# Interface edits in a minibinder against a Bacillales AMP-binding protein

The target is an AMP-binding protein from Bacillales, possibly a single domain of it.

Target sequence: SQAASTPDQLAVVSGEEQLTYHELEQRSSRLAEQLRRAGVERGDYVGIMAERNTHTITRTLAILKVGAAYMPIDPKYPDQRIAYMLKDSGAKVVLIGDQKPEALKADEVTTLSMLT

Starting binder sequence: MDEEDEKEFKKTLKELKKGRKEAKKELKKLRKSAKSGGKLKRGILSELIDEVDDQFNASSRFFEKRGFSRKYTRETTDLLKDNFELILNFFRKR

All structures and outcomes below are computed predictions, and none has been measured experimentally.

## 1. L40G

The L40G edit is predicted to impair binding. Leu40, in the binder's second helix, rests against Tyr21, His22 and Glu25 on a target helix, whereas glycine only grazes Tyr21. The lost packing, perhaps with glycine's poor helix propensity, probably explains the decline. The starting design remains the baseline.

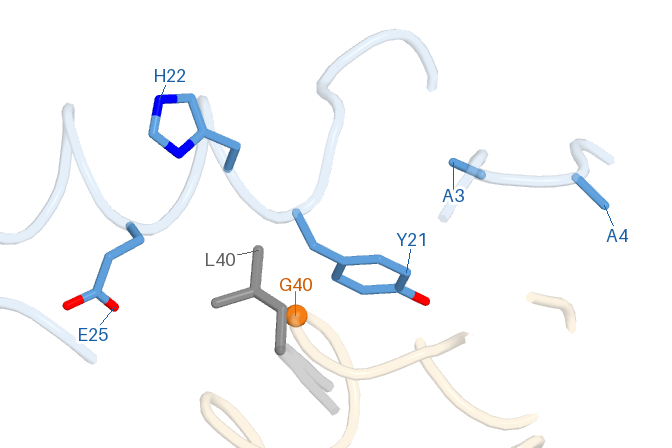
L40G near target Tyr21, His22 and Glu25, with the old side chain in gray, the new one in orange and target residues in blue. The close-ups each come from a single predicted structure, whose polar contacts are dashed; the description keeps to bonds found in a majority of the models.

## 2. K39Y

Placing tyrosine at the neighboring position, K39Y, is predicted to impair binding. Neither the binder's Lys39 nor its replacement makes lasting contact with the target, so the contacts offer no explanation. The edit is dropped.

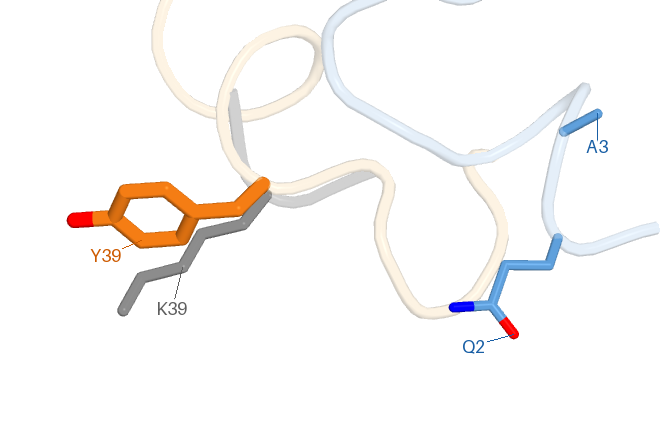
K39Y with target Gln2 and Ala3.

## 3. K39R

K39R preserves the positive charge but is also predicted to impair binding. Arginine likewise fails to engage the target steadily. Elsewhere, binder Asp82 gains a salt bridge to target Arg52, and binder Leu86 packs against the same residue, which leaves the decline unexplained. Lys39 stays.

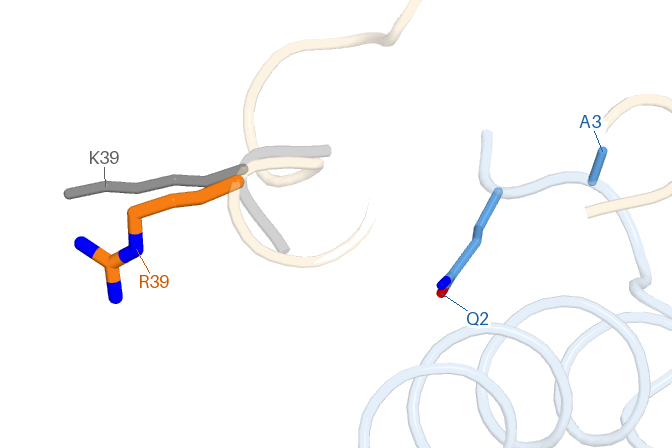
K39R with target Gln2 and Ala3.

## 4. N83I

N83I, in the binder's third helix, is predicted to improve binding. Asn83 lies against target Thr56 and Tyr70 and hydrogen-bonds to Thr60 and Tyr70. Isoleucine gives up those bonds but extends the packing to Ala50 and Pro72. Binder Leu79 also reaches target Ile73, and binder Leu86 reaches Arg52 and Ile57. The site appears to prefer nonpolar bulk to an amide, and this mutant becomes the baseline.

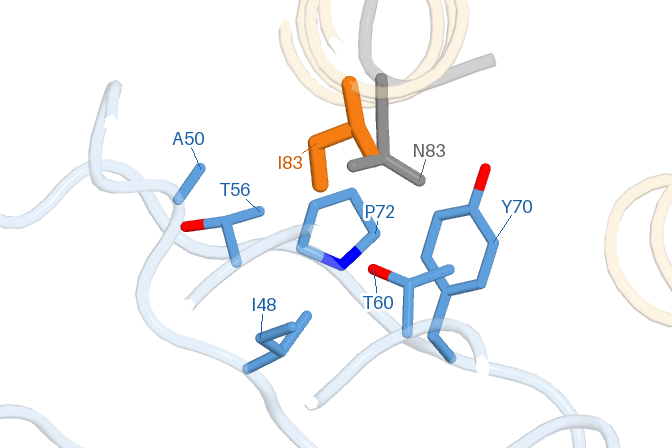
N83I among target Ala50, Thr56, Thr60, Tyr70 and Pro72.

## 5. S59I

With S59I, binding is predicted to improve. Ser59, in the binder's second helix, has no stable partner, while isoleucine reaches Met71 on a target strand. This hydrophobic contact plausibly outweighs the packing that binder Leu80 and Ile83 lose against target Pro72. The baseline now carries N83I/S59I.

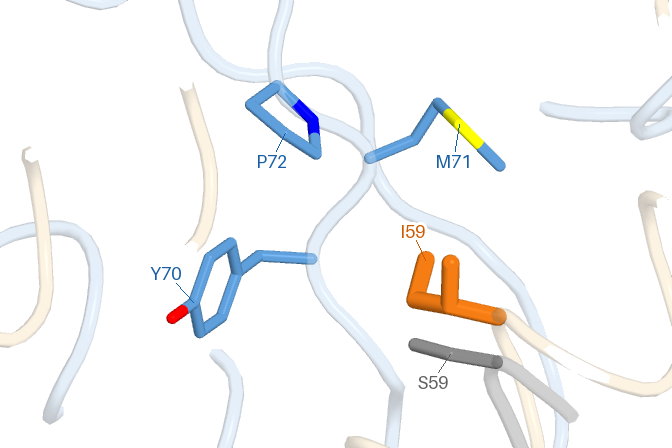
S59I beside target Tyr70, Met71 and Pro72.

## 6. L48Y/E75V/R94I

The L48Y/E75V/R94I mutant leaves predicted binding essentially unchanged. Binder Tyr48 keeps leucine's contact with target Leu61, adds Leu64, and hydrogen-bonds to Thr60 and the Ile57 backbone. Binder Val75 trades a salt bridge with target Arg81 for packing on Tyr77, and Ile94 lies against target Tyr21 as arginine does. Gains and losses may cancel, but their separate effects are unknown. None of the edits is kept.

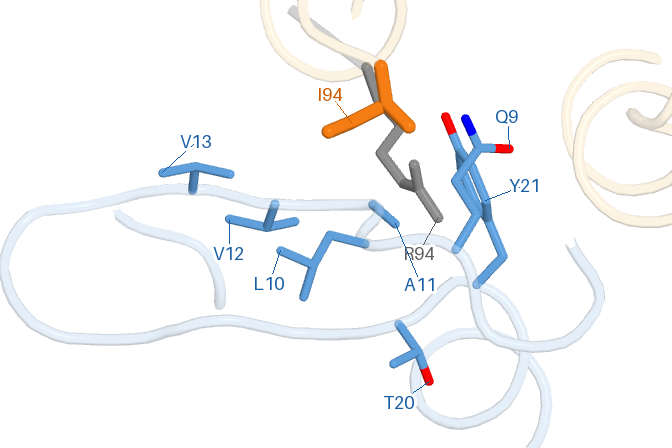
The R94I edit of this mutant, near target Thr20 and Tyr21.

## 7. E75D/L79F/F90Y

Together, E75D/L79F/F90Y are predicted to impair binding severely. Binder Asp75 loses the salt bridge to target Arg81 and only brushes Tyr77. Binder Leu79 spans target Pro72, Ile73, Asp74 and Tyr77, but phenylalanine retains only Pro72 and picks up Arg52. Binder Tyr90 keeps its packing and adds a hydrogen bond to the target's Leu19 backbone. The contact between binder Ile59 and target Met71 also disappears. Disrupted packing is a plausible cause, though no single edit can be blamed, and the baseline stands.

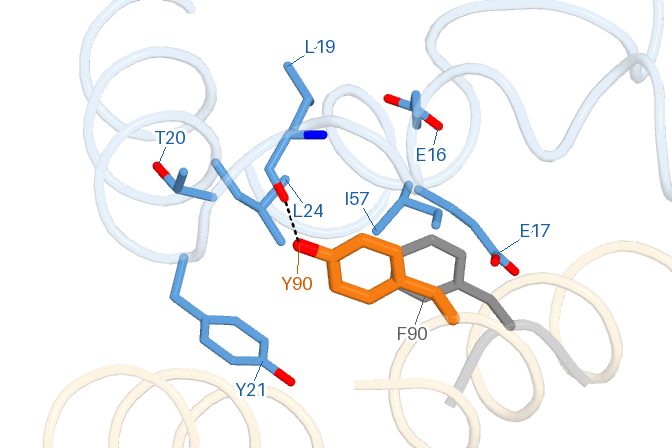
The F90Y edit of this mutant, with target Leu19, Tyr21, Leu24 and Ile57.

## 8. R94N

R94N has no appreciable effect on predicted binding. At the binder's C-terminus, asparagine still rests on target Tyr21 and adds a hydrogen bond to it through its own backbone. Binder Ser69 also gains hydrogen bonds to the backbone of target Tyr84 and Met85. Arginine's charge seems dispensable here, but without a net gain the edit is not adopted.

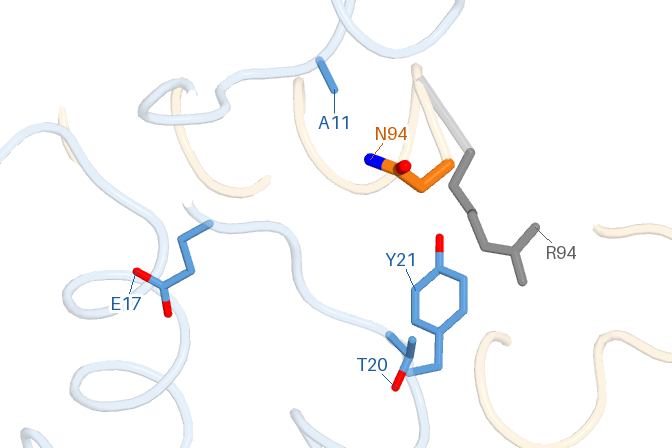
R94N near target Glu17, Thr20 and Tyr21.

## 9. I59W

Predicted binding holds steady with I59W. Isoleucine's contact with target Met71 gives way to tryptophan packing on Tyr70 and hydrogen-bonding to its backbone. The two hydrophobic side chains appear to offer comparable ways of engaging the same strand. The baseline keeps Ile59.

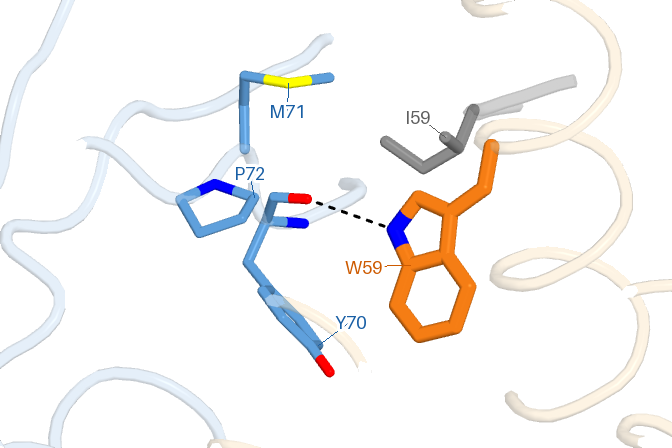
I59W beside target Tyr70, Met71 and Pro72.

## 10. E75P

E75P is predicted to leave binding about the same. Proline, in the binder's third helix, loses the salt bridge to target Arg81 and packs on Tyr77, which binder Tyr72 and Thr76 now also contact. The salt bridge therefore seems replaceable, perhaps because these new contacts compensate. The edit is not carried forward.

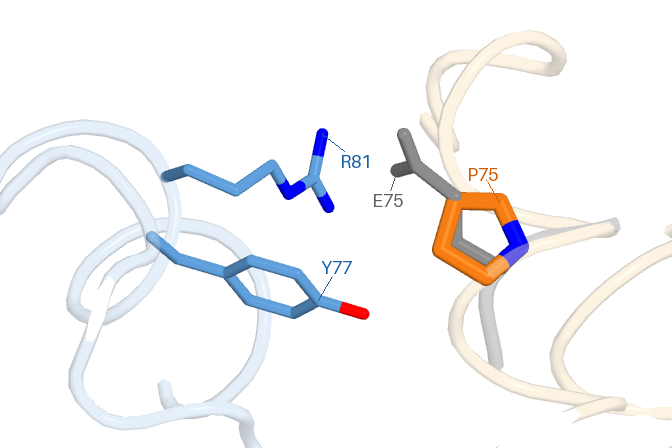
E75P with target Tyr77 and Arg81.

## 11. I83V

Shortening the side chain with I83V makes little difference to predicted binding. Valine keeps the contacts with target Thr56 and Tyr70 and exchanges Ala50 for Thr60. This supports the inference that the site favors a branched nonpolar residue without demanding an exact size. Ile83 remains in the baseline.

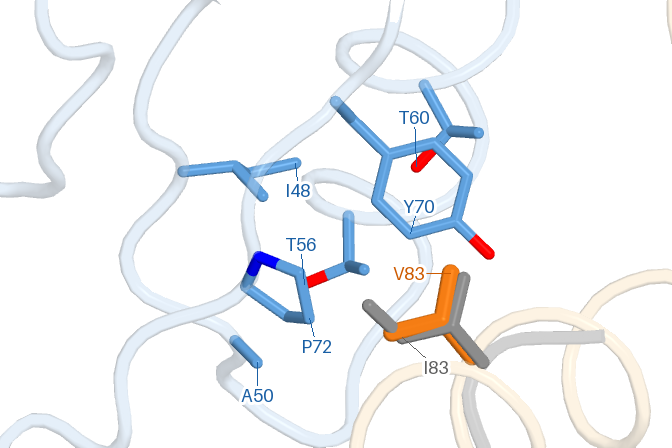
I83V among target Ala50, Thr56, Thr60 and Tyr70.

## 12. R94W

The R94W mutant is predicted to impair binding. Tryptophan packs on target Tyr21 just as arginine does, while binder Leu79 loses contact with target Tyr77. The contacts do not clearly explain the result, although a bulky ring may fit this terminus less well than arginine or asparagine. The edit is discarded.

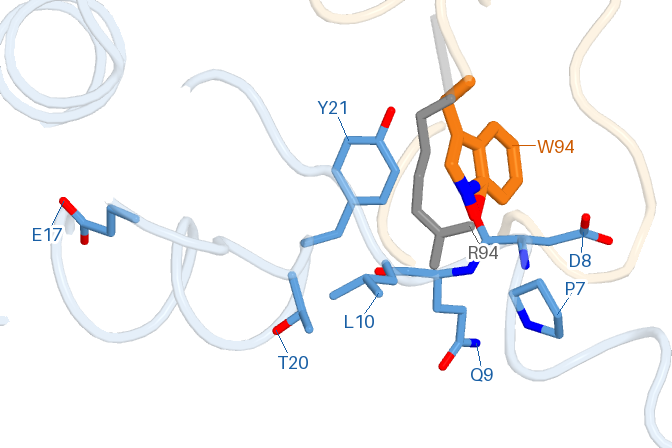
R94W near target Glu17, Thr20 and Tyr21.

## 13. Q55V

Q55V is predicted to impair binding drastically. Gln55, in the binder's second helix, lies against target Ala69 and Tyr70 and hydrogen-bonds to the Tyr70 backbone. With valine, no reliable bound arrangement emerges, so its contacts cannot be described. A short nonpolar side chain cannot supply that hydrogen bond, which suggests that glutamine helps anchor the helix to the target strand. Gln55 is retained.

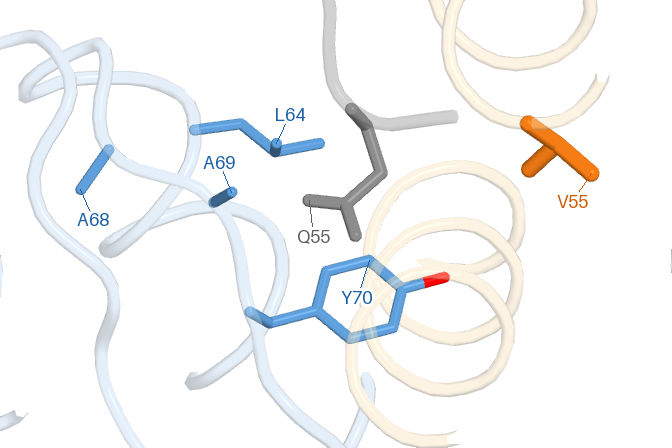
Q55V, superimposed on the baseline pose, with target Leu64, Ala69 and Tyr70.

## 14. F90K

A large impairment of binding is predicted for F90K. The binder's Phe90 sits against a hydrophobic patch formed by target Tyr21, Leu24 and Ile57, and the lysine mutant cannot be placed on the target with confidence. Lysine probably covers this patch poorly and brings a charge that is costly to bury. The baseline is unchanged.

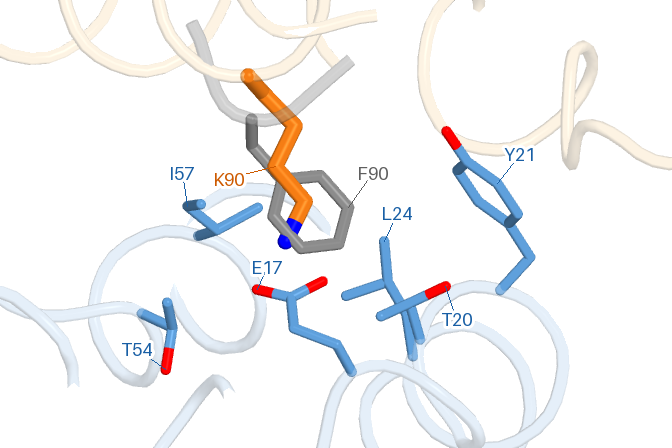
F90K, superimposed on the baseline pose, with target Tyr21, Leu24 and Ile57.

## 15. I59V/E75Y/R94N

The combination I59V/E75Y/R94N is predicted to impair binding sharply. Binder Val59 loses target Met71 and scarcely reaches Tyr70. Binder Tyr75 replaces the salt bridge to target Arg81 with packing on Tyr77, which binder Leu79 no longer touches. Asn94 stays against target Tyr21. Since R94N alone is neutral, suspicion falls on the other edits or their combination: valine may be too short, or tyrosine may displace Leu79. The mutant is set aside.

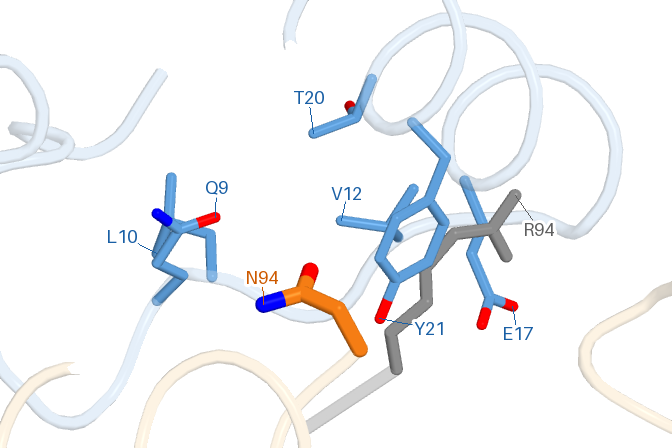
The R94N edit of this mutant, near target Glu17, Thr20 and Tyr21.

## 16. L40F

L40F is neutral for predicted binding. Phenylalanine covers the same target residues as leucine, Tyr21, His22 and Glu25, and binder Ile44 gains contact with Glu25. Taken with the glycine result, this suggests that position 40 needs a substantial side chain but gains nothing from an aromatic ring. Leu40 is kept.

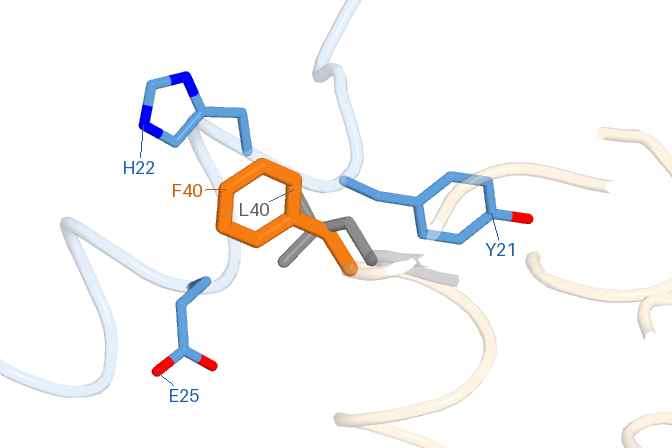
L40F against target Tyr21, His22 and Glu25.

## 17. E47F/E51R/L86M

E47F/E51R/L86M is predicted to improve binding. Binder Glu47 touches target Lys65 but lies near the like-charged Glu25; phenylalanine removes that charge and packs across Leu61, Leu64 and Lys65. Binder Arg51 keeps the contact with target Leu64 while giving up the salt bridge to Arg42. At binder position 86, methionine retains target Thr56, loses Ile57 and reaches the target's loop residues Glu51 and Arg52. Reduced repulsion and broader packing are plausible causes, but no edit is tested alone. All three enter the baseline.

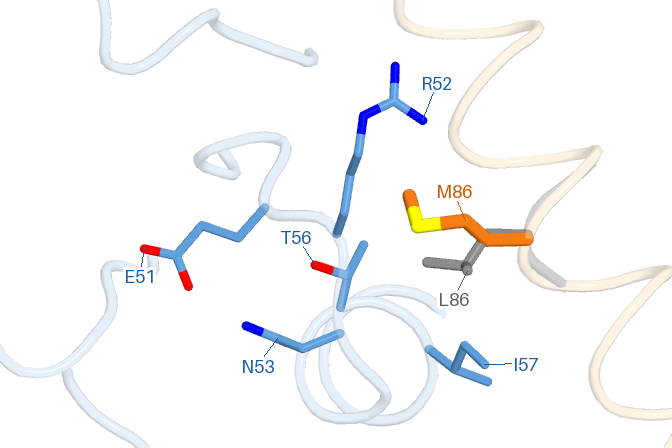
The L86M edit of this mutant, with target Glu51, Arg52, Thr56 and Ile57.

## 18. F68L/Y72D/E75Q

For F68L/Y72D/E75Q, predicted binding is about level with the baseline. Binder residue 68 shifts from target Tyr84 to Met85. Binder Asp72 forms a salt bridge with target Arg81, while Gln75 replaces its own with a hydrogen bond and stays against Tyr77. Binder Ser69 loses its hydrogen bond to target Asp88. Moving the negative charge may simply preserve the pairing with Arg81. These edits are not retained.

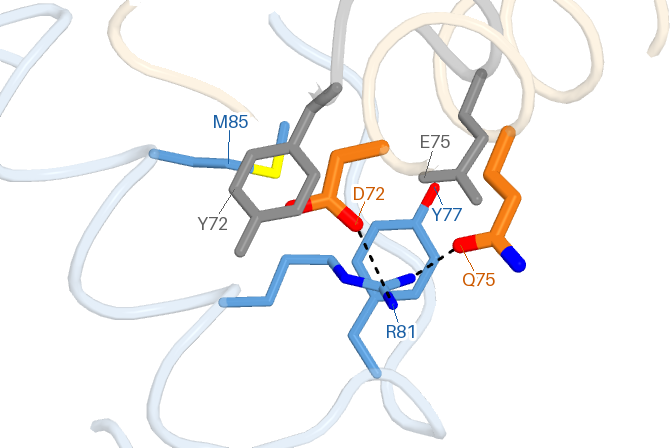
The Y72D and E75Q edits of this mutant, with target Tyr77, Arg81 and Met85.

## The final design and what the target favors

The best design is mutant 17, which carries E47F/E51R/S59I/N83I/L86M. Its interface is modelled with confidence, and it is predicted to bind far better than the starting design.

Final binder sequence: MDEEDEKEFKKTLKELKKGRKEAKKELKKLRKSAKSGGKLKRGILSFLIDRVDDQFNAISRFFEKRGFSRKYTRETTDLLKDIFEMILNFFRKR

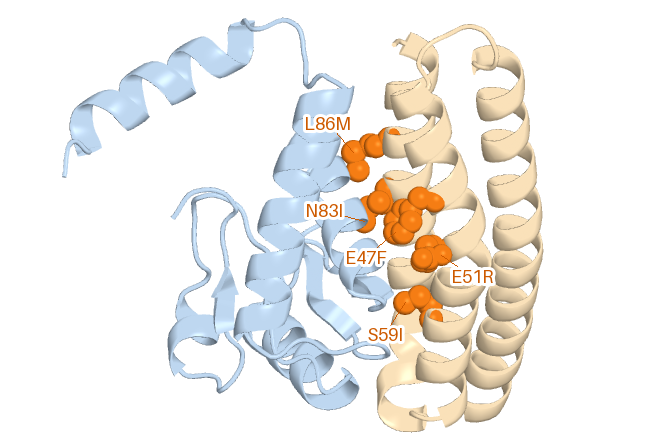
The final complex, with the target in pale blue, the binder in pale orange and side chains that differ from the start as orange spheres.

The predictions favor a largely hydrophobic interface carried by the binder's second and third helices. The positions most sensitive to single edits are Gln55, whose amide can reach the target's Tyr70 backbone, and Phe90, whose ring covers target Tyr21, Leu24 and Ile57. Binder position 83 favors isoleucine or valine against target Thr56 and Tyr70. Position 59 favors a hydrophobic residue long enough to reach target Met71 or Tyr70, and position 40 needs leucine or phenylalanine bulk against the target helix bearing Tyr21.

Binder Phe47, Arg51 and Met86 are supported only as a set, with Phe47 placing a nonpolar ring on target Leu61 and Leu64. Binder Phe62 and Leu79 also pack broadly, around target Met71 and Pro72 respectively, but their individual importance is untested. The salt bridge from binder Glu75 to target Arg81 appears replaceable, and additional hydrogen bonds do not reliably improve predicted binding.

The predictions argue against glycine at binder position 40, valine at 55, lysine at 90, tryptophan at 94, and tyrosine or arginine in place of Lys39. They also disfavor E75D/L79F/F90Y and I59V/E75Y/R94N as combinations. Overall, they favor well-fitted nonpolar side chains on the target's hydrophobic patches, with the polar anchor at Gln55 preserved.